Q: The target is a short-chain dehydrogenase from Alphaproteobacteria: MAGRLAGKVALVTGAAQGIGAGIARAMAAEGARVVAADRNVAGCETLADEIGVEALALDVTSEDDWAAAAGHIAASHGSLSILVNNAGVELVKPMTEHSLADWRGLMAVNVDGLFLGCRTMQPLLAASGAASVVNISSIAGLVGYPDQLAYNTSKGAVRHMTKSLAIEWASHALPIRCNSIHPGCIRTPMLEMAVEGWVREGSIPADDPWAAVASLCPLNAVGSPEDIGMGAVYLGSDEARFVTGIELVIDGGWVAR

The starting nanobody, numbered sequentially, is: QLQLVESGGGLVQPGGSLRLSCEASGFDFDESNMAWYRQAPGKQRELVAFITKGGRTVYADSVKGRFTISRDNAKNTVYLQMNSLRPEDTAIYYCAKDEDDDRFLGHAYWGKGTPVTVSS

Computed backbone of the complex, before any changes:
Amino acid sequence: MAGRLAGKVALVTGAAQGIGAGIARAMAAEGARVVAADRNVAGCETLADEIGVEALALDVTSEDDWAAAAGHIAASHGSLSILVNNAGVELVKPMTEHSLADWRGLMAVNVDGLFLGCRTMQPLLAASGAASVVNISSIAGLVGYPDQLAYNTSKGAVRHMTKSLAIEWASHALPIRCNSIHPGCIRTPMLEMAVEGWVREGSIPADDPWAAVASLCPLNAVGSPEDIGMGAVYLGSDEARFVTGIELVIDGGWVAR
Amino acid sequence: QLQLVESGGGLVQPGGSLRLSCEASGFDFDESNMAWYRQAPGKQRELVAFITKGGRTVYADSVKGRFTISRDNAKNTVYLQMNSLRPEDTAIYYCAKDEDDDRFLGHAYWGKGTPVTVSS
């Protein structure tokens, strides 16, 4: 039985670990030809060895890297069906401790990188005849949390860019849908390191710290990269052919309250 | 006036080499990505090689290891060195400016092409 993404070519950025790797795995499991891209190409090569995806080095802030990625996809696949803009960085500190350099560095990855990817890949997306762009924002792009002003702002920008592109592509009669996913608390290497630090500081209990973290979520669980991956599969599939410009929240109920 | 003028094509025996040149004018060559395409009789035009403004190169699998794309910004020229030529490389080769147009929708700029024939 052909999978939900059979015959589709997908490019996933930030795919070396965490949510990006989870998306790459989920899409490959549904029959997509996946190009797993990251600055850390070694992590993508590990993924390629495990599940047969293609590895690609890509710094999302580099116009040249995007141009080369587009050339590769054109030469190897002819078109692009799904673009997942997942590469991102975070910054956790009080607003008064954000340097302008820190701010600009984060925006270059989280916002400019999305822009460059969408602009560069538009011809290949259009050539597929039925393309989907999936932008990974955050619940931090929906509500404000303290001590992450640049990150929150960038994820709000991702949310709005998604709506703008969805409407512009539709108005130009281009066959490209555009949607955002808003993850909540997801068990990734980054969160694992944060939890270890919280235990060390005494901020959460040392005995079963993951239960403590889970209790902060209405569904009493921490999400996984696979939970996000299944949302990306849906939005990338023909099942979502009438879905464009939305926020798909996958947060265990966090922002519903 | 944007112009792309290809040269260097010809008849060559299998295993031989050719060097194609494309002289460009009428646009900011240094800021442009450039490509070589080819079209064999009865076939669709296909990408052969691509070079970014920053010098990164990409090749179709069918030519990887045999063809080399390069650029000389001082001369506004892009080159395609074709080694170990095979009969299936027979085609008209087109230089193209790649970045402004949706090539998959038919609005790319390219030249008139230069024919390459590989036959024994």

A: All structures and binding changes discussed here are computational predictions rather than experimental observations.

Q: What does F50T+K53Q+D102I do to the nanobody?

A: It is predicted to be damaging. In the starting binder, Phe50 rests against the target's Ala67 and Gly71, Lys53 forms a salt bridge with Glu63, and Asp102 grazes Pro123. The mutant cannot be placed reliably, so its contacts are unknown. The starting sequence remains the working design.

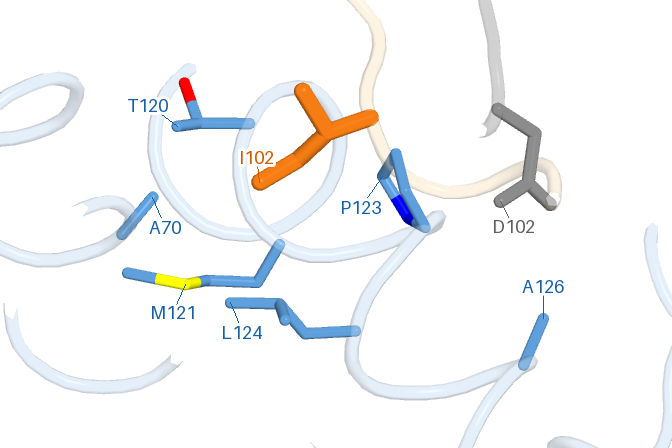
D102I is overlaid on the earlier pose, with the old side chain gray, the new one orange, and target residues including Thr120 and Pro123 blue. Here and below, any dashes link polar atoms that lie close in one sampled model; only those that persist from model to model count as bonds in the text.

Q: How does R56K fare?

A: It scores above the start and becomes the working design. In CDR2, Lys56 keeps the arginine's salt bridge to the target's Asp65 and its contact with Ala68, and adds packing against Asp64. The slimmer lysine may fit this acidic stretch of helix more closely while supplying the same charge.

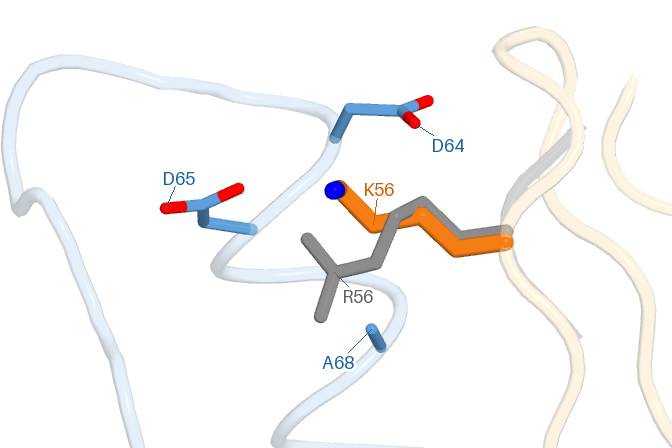
R56K is shown with target residues Asp64, Asp65 and Ala68.

Q: What about F104Y, in CDR3?

A: This substitution is predicted to be damaging and is dropped. Phe104 covers the target's Ala70, Gly71 and Ala74, whereas Tyr104 only brushes Gln122. A patch with such small, nonpolar side chains probably offers little to the added hydroxyl.

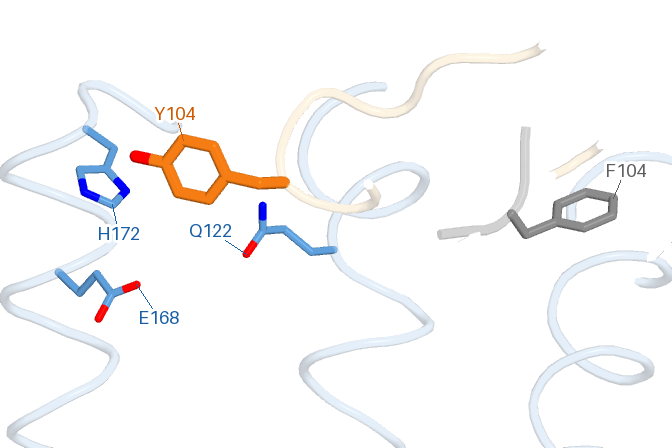
F104Y appears near target residues Gln122, Glu168 and His172, with the old binder overlaid on the new pose.

Q: And R103T+F104V+L105F?

A: The mutant is predicted to be tolerated, scoring about level with the working design, and is not adopted. Arg103's packing against the target's Arg119 gives way to a faint touch of Thr103 on Pro123. Val104 holds no lasting contact, while Phe105 settles against the target's Leu124. The binder's Asp102 also no longer lies near the like-charged Glu63, so gains and losses may cancel.

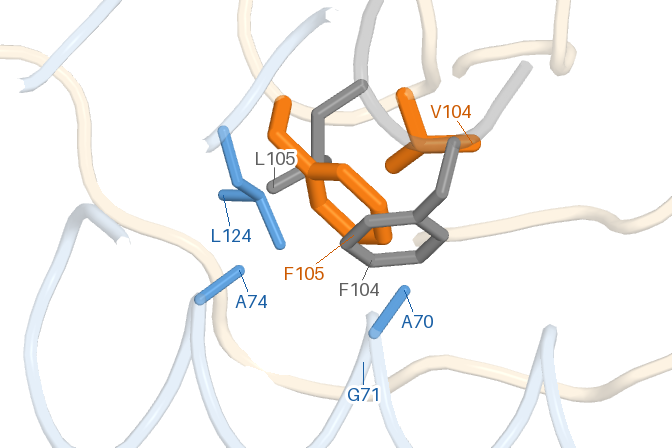
F104V and L105F are shown by target residues Ala70, Gly71, Ala74 and Leu124, with the old binder overlaid on the new pose.

Q: What happens with D102N+R103T+L105F?

A: It scores far above the working design, and all three substitutions are carried forward. Asp102 sits near the target's negative Glu63, whereas neutral Asn102 lies against Arg119. Position 103 trades the target's Arg119 for Pro123. Phe105, replacing a leucine that hardly reaches the target, covers Ala70, Gly71 and Ala74, and the binder's Phe104 shifts toward Ala67 and Thr120. Charge relief and repacking may both help. The previous mutant differs at both 102 and 104, so Asn102 alone cannot take the credit.

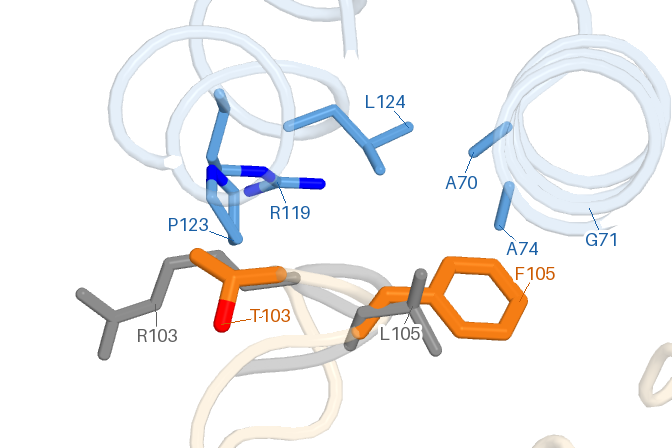
L105F and R103T are shown with target residues Ala70, Gly71, Ala74, Arg119, Pro123 and Leu124.

Q: How does T103V compare?

A: It is predicted to be strongly damaging. Valine is about threonine's size but lacks its hydroxyl, and it loses the contact with the target's Pro123. The binder's Asn102 leaves Arg119, and its Phe104 slides back toward Gly71 and Ala74. Thr103 stays, and may help set the shape of the whole loop.

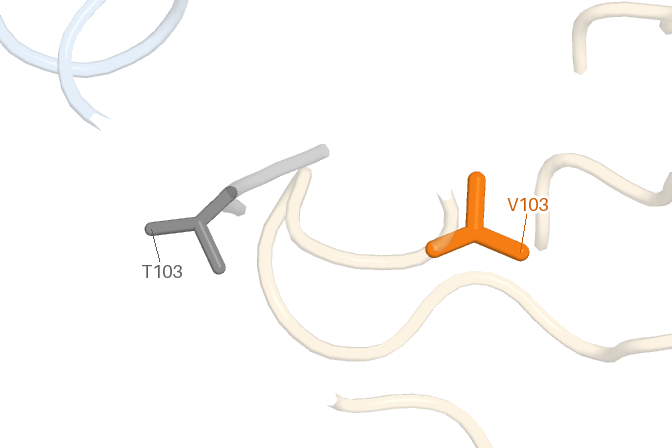
T103V is shown with the old binder overlaid on the new pose and no target residue near enough to draw.

Q: What of T52W+V58F+N102D?

A: This mutant scores far below the working design. There, Thr52 hydrogen-bonds to the target's Asp64 and nestles against Ala67 and Ala68, Val58 meets Ala68 and Gly71, and Asn102 meets Arg119. No dependable arrangement emerges for the mutant. Bulky rings may crowd the helix, and aspartate may restore the repulsion from Glu63, but these effects cannot be separated.

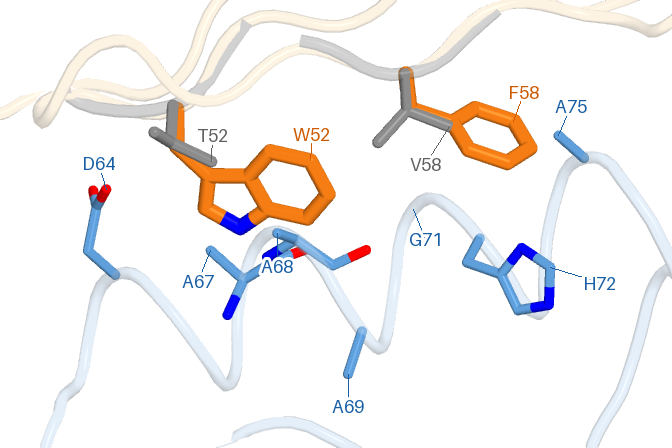
T52W and V58F are overlaid on the earlier pose by target residues including Asp64, Ala68 and Gly71.

Q: What does F104P do?

A: It is predicted to be strongly advantageous and joins the working design. Phe104 contacts the target's Ala67, Ala70 and Thr120. Proline keeps only Thr120, but the binder's Asn102 gains a hydrogen bond to Arg119. With Phe105 already covering the nonpolar patch, a restricted backbone at 104 may be worth more than another aromatic ring.

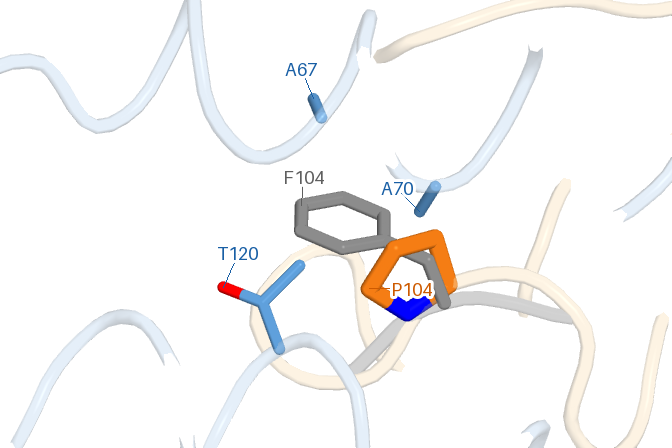
F104P is shown with target residues Ala67, Ala70 and Thr120.

Q: And F50R+G54Y+N102S?

A: It scores far below the working design. The substitutions affect Phe50's packing against the target's Gly71, Gly54's backbone hydrogen bond to Asp64, and Asn102's hydrogen bond to Arg119. The mutant's placement is too uncertain to show what replaces them, and any of the three could be responsible.

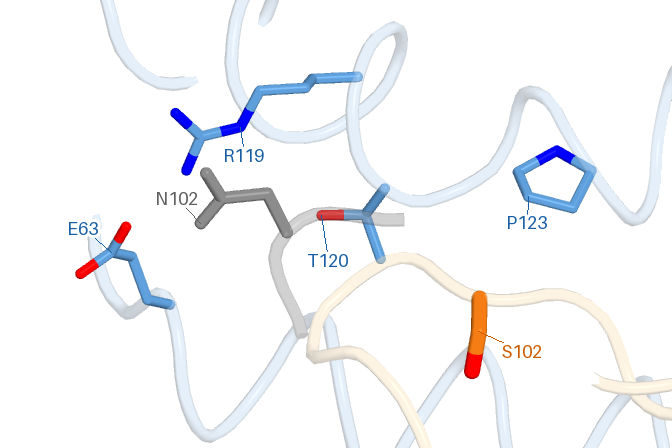
N102S is overlaid on the earlier pose near target residues Glu63, Arg119, Thr120 and Pro123.

Q: How does N33Y+T52M+K56N come out?

A: The combination is predicted to be very damaging. In CDR1, Asn33 only skims the target's Ala67, while Tyr33 presses against it and hydrogen-bonds to Asp64. However, Met52 keeps threonine's packing without its hydrogen bond, and Asn56 loses the salt bridge to the target's Asp65. The binder's Gly54 also loses its bond to Asp64, and Phe50 leaves Gly71. The new bond apparently cannot offset the disruption of CDR2.

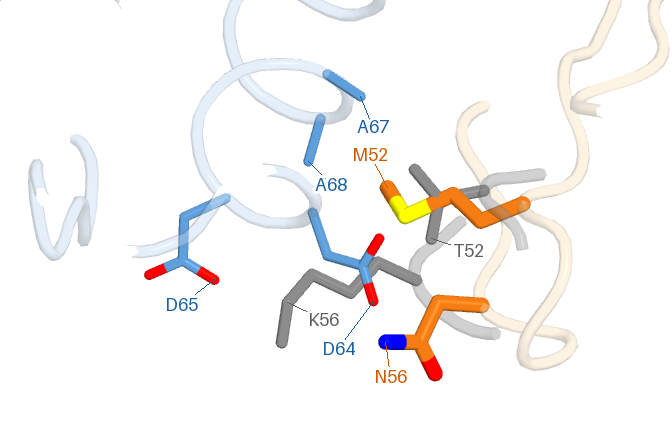
T52M and K56N are shown with target residues Asp64, Asp65, Ala67 and Ala68.

Q: What about K53H+K56E+T103Y?

A: It scores far below the working design, with no trustworthy model of the complex. Lys53 has only a marginal contact with the target's Asp64 to lose, but Lys56 pairs with Asp65, and Thr103 fits against Arg119 and Pro123. Glutamate facing aspartates is a plausible cause, though the bulk of Tyr103 could also matter.

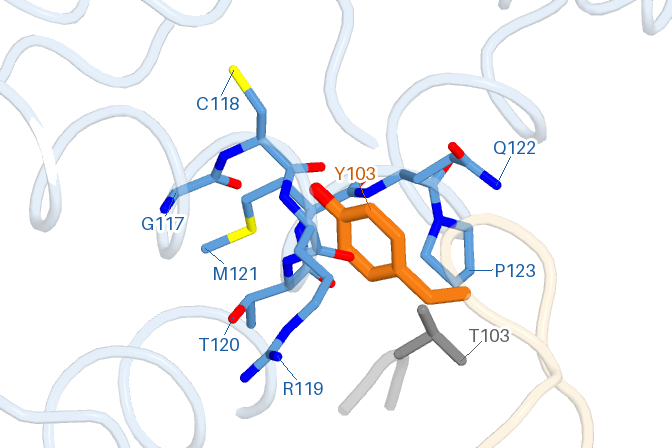
T103Y is overlaid on the earlier pose among target residues including Arg119, Thr120 and Pro123.

Q: What is the effect of P104N?

A: It is predicted to be strongly damaging. Asn104 contacts the target's Pro123 instead of Thr120, and Asn102 loses its hydrogen bond to Arg119. The binder's Leu47 and Phe50 come away from Ala74 and Gly71, although its Lys53 gains a salt bridge with Glu63. This fits the idea that proline holds the loop in a useful shape.

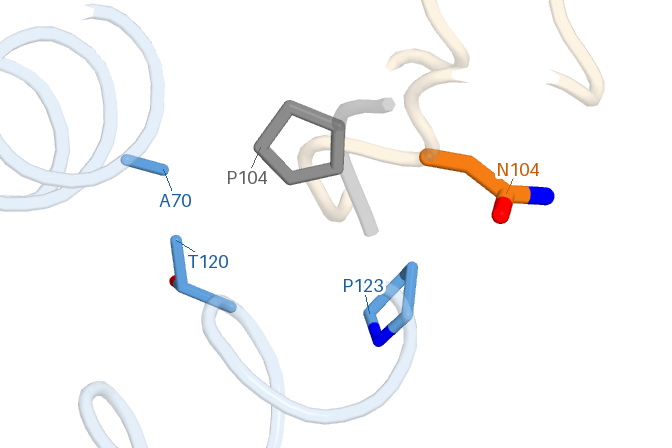
P104N is shown with target residues Ala70, Thr120 and Pro123.

Q: And Y59L?

A: That substitution is predicted to be tolerated, with essentially no change, and the working design keeps Tyr59. Either side chain only grazes the target's Ala75, suggesting that this CDR2 position contributes little to the interface.

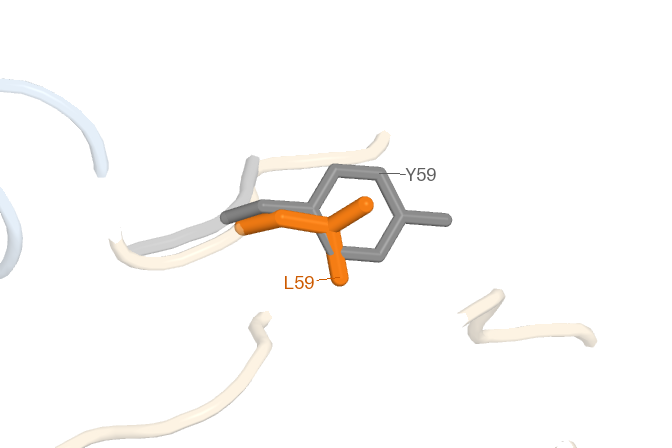
Y59L is shown with no target residue near enough to draw.

Q: How does F50L fare?

A: It scores far below the working design. Phe50 lies against the target's Gly71, while leucine makes only glancing contact with Ala67, Ala68 and Gly71. Glycine leaves the helix backbone exposed, and a flat ring probably covers it better than a branched side chain does.

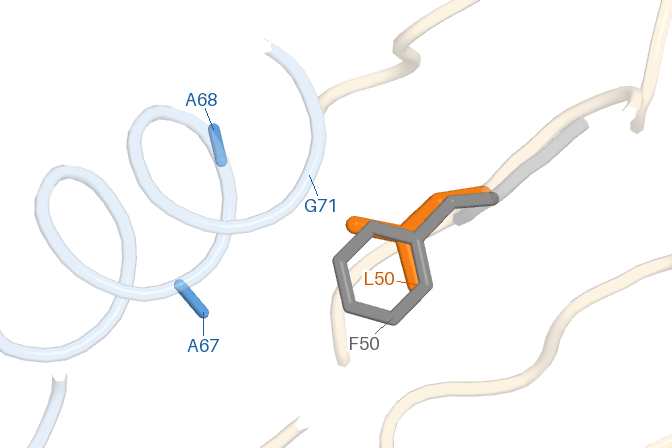
F50L is shown with target residues Ala67, Ala68 and Gly71.

Q: What happens with K53R+P104I+F105L?

A: This mutant is predicted to be highly damaging. Arg53 gains a salt bridge with the target's Glu63, but Ile104 moves from Thr120 to Gly71 and Ala74, and Leu105 retains only Leu124 among the phenylalanine's partners. The binder's Asn102 loses Arg119, and its Leu47 loses Ala74. Again, a salt bridge from position 53 seems unable to compensate for a rearranged CDR3.

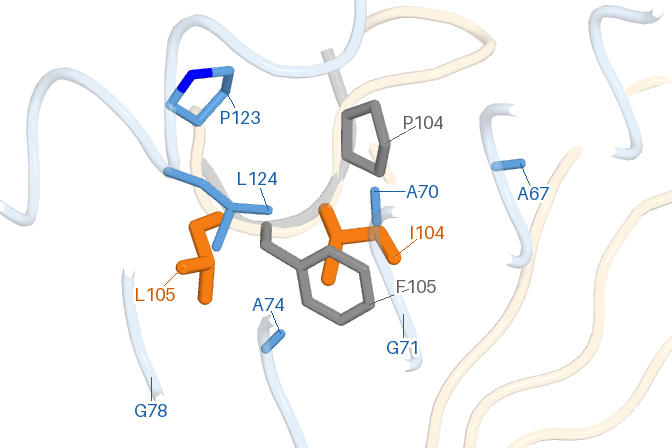
F105L and P104I are shown with target residues including Ala70, Gly71, Ala74 and Leu124.

Q: What of G55Y+N102Q+F105Y?

A: It scores far below the working design. Position 55 just brushes the target's Asp64 either way. Gln102 and Tyr105 make no persistent contacts, giving up the target's Arg119 and its nonpolar patch, and the binder's Leu47, Phe50 and Thr103 lose contacts too. The tyrosine at 105 recalls F104Y, though its effect is not isolated here.

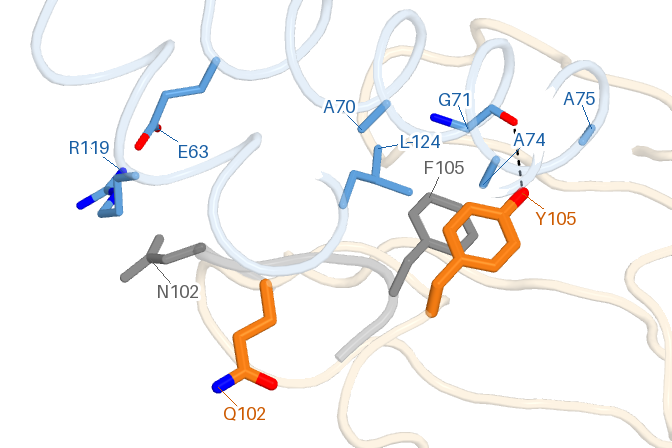
F105Y and N102Q are shown with target residues including Ala70, Gly71, Ala74 and Arg119.

Q: And T52E?

A: It is predicted to be severely damaging. Thr52 donates a hydrogen bond to the target's Asp64 and fits against Ala67 and Ala68, whereas the mutant cannot be positioned with confidence. Glutamate is longer, normally cannot donate that bond, and is probably repelled by Asp64 and Asp65.

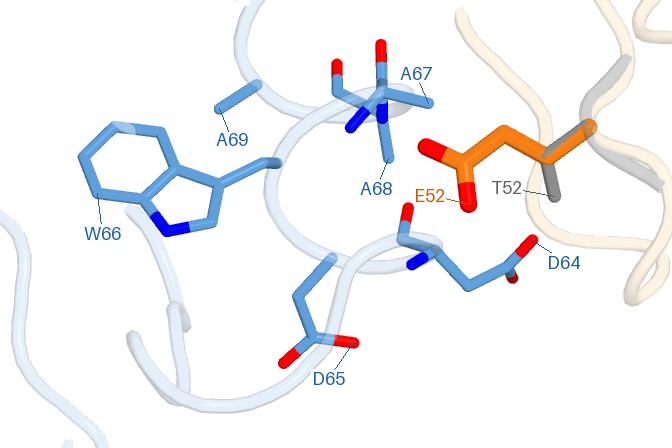
T52E is overlaid on the earlier pose by target residues including Asp64, Asp65, Ala67 and Ala68.

Q: Which design is best overall?

A: The one carrying R56K+D102N+R103T+F104P+L105F scores far above the start and has a confidently predicted interface. Its sequence is: QLQLVESGGGLVQPGGSLRLSCEASGFDFDESNMAWYRQAPGKQRELVAFITKGGKTVYADSVKGRFTISRDNAKNTVYLQMNSLRPEDTAIYYCAKDEDDNTPFGHAYWGKGTPVTVSS

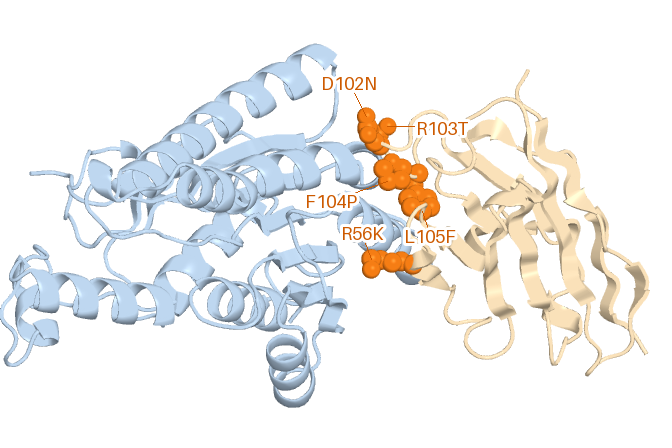
The whole complex shows the target in pale blue, the binder in pale orange, and side chains that differ from the start as orange spheres.

Q: What does this target want from a binder?

A: The predictions favor nonpolar cover for its alanine- and glycine-rich helix. The binder's Phe50 and Phe105 supply flat rings, supported by Val58 and the framework residue Leu47. At the target's Asp64 and Asp65, they favor a small hydrogen-bond donor in Thr52, the backbone of Gly54 and the positive charge of Lys56. Along the target's Arg119, Thr120 and Pro123, they favor a CDR3 with neutral, polar Asn102, small, hydroxyl-bearing Thr103 and rigid Pro104.

They disfavor negative charges facing the acidic residues, tyrosine on the nonpolar patch, and even conservative substitutions such as F50L and T103V. Bulky rings at 52 and 58 are also suspect, though that evidence comes from a combined mutant. An extra salt bridge or hydrogen bond is not expected to help if it comes at the cost of the contacts that CDR2 and CDR3 already make.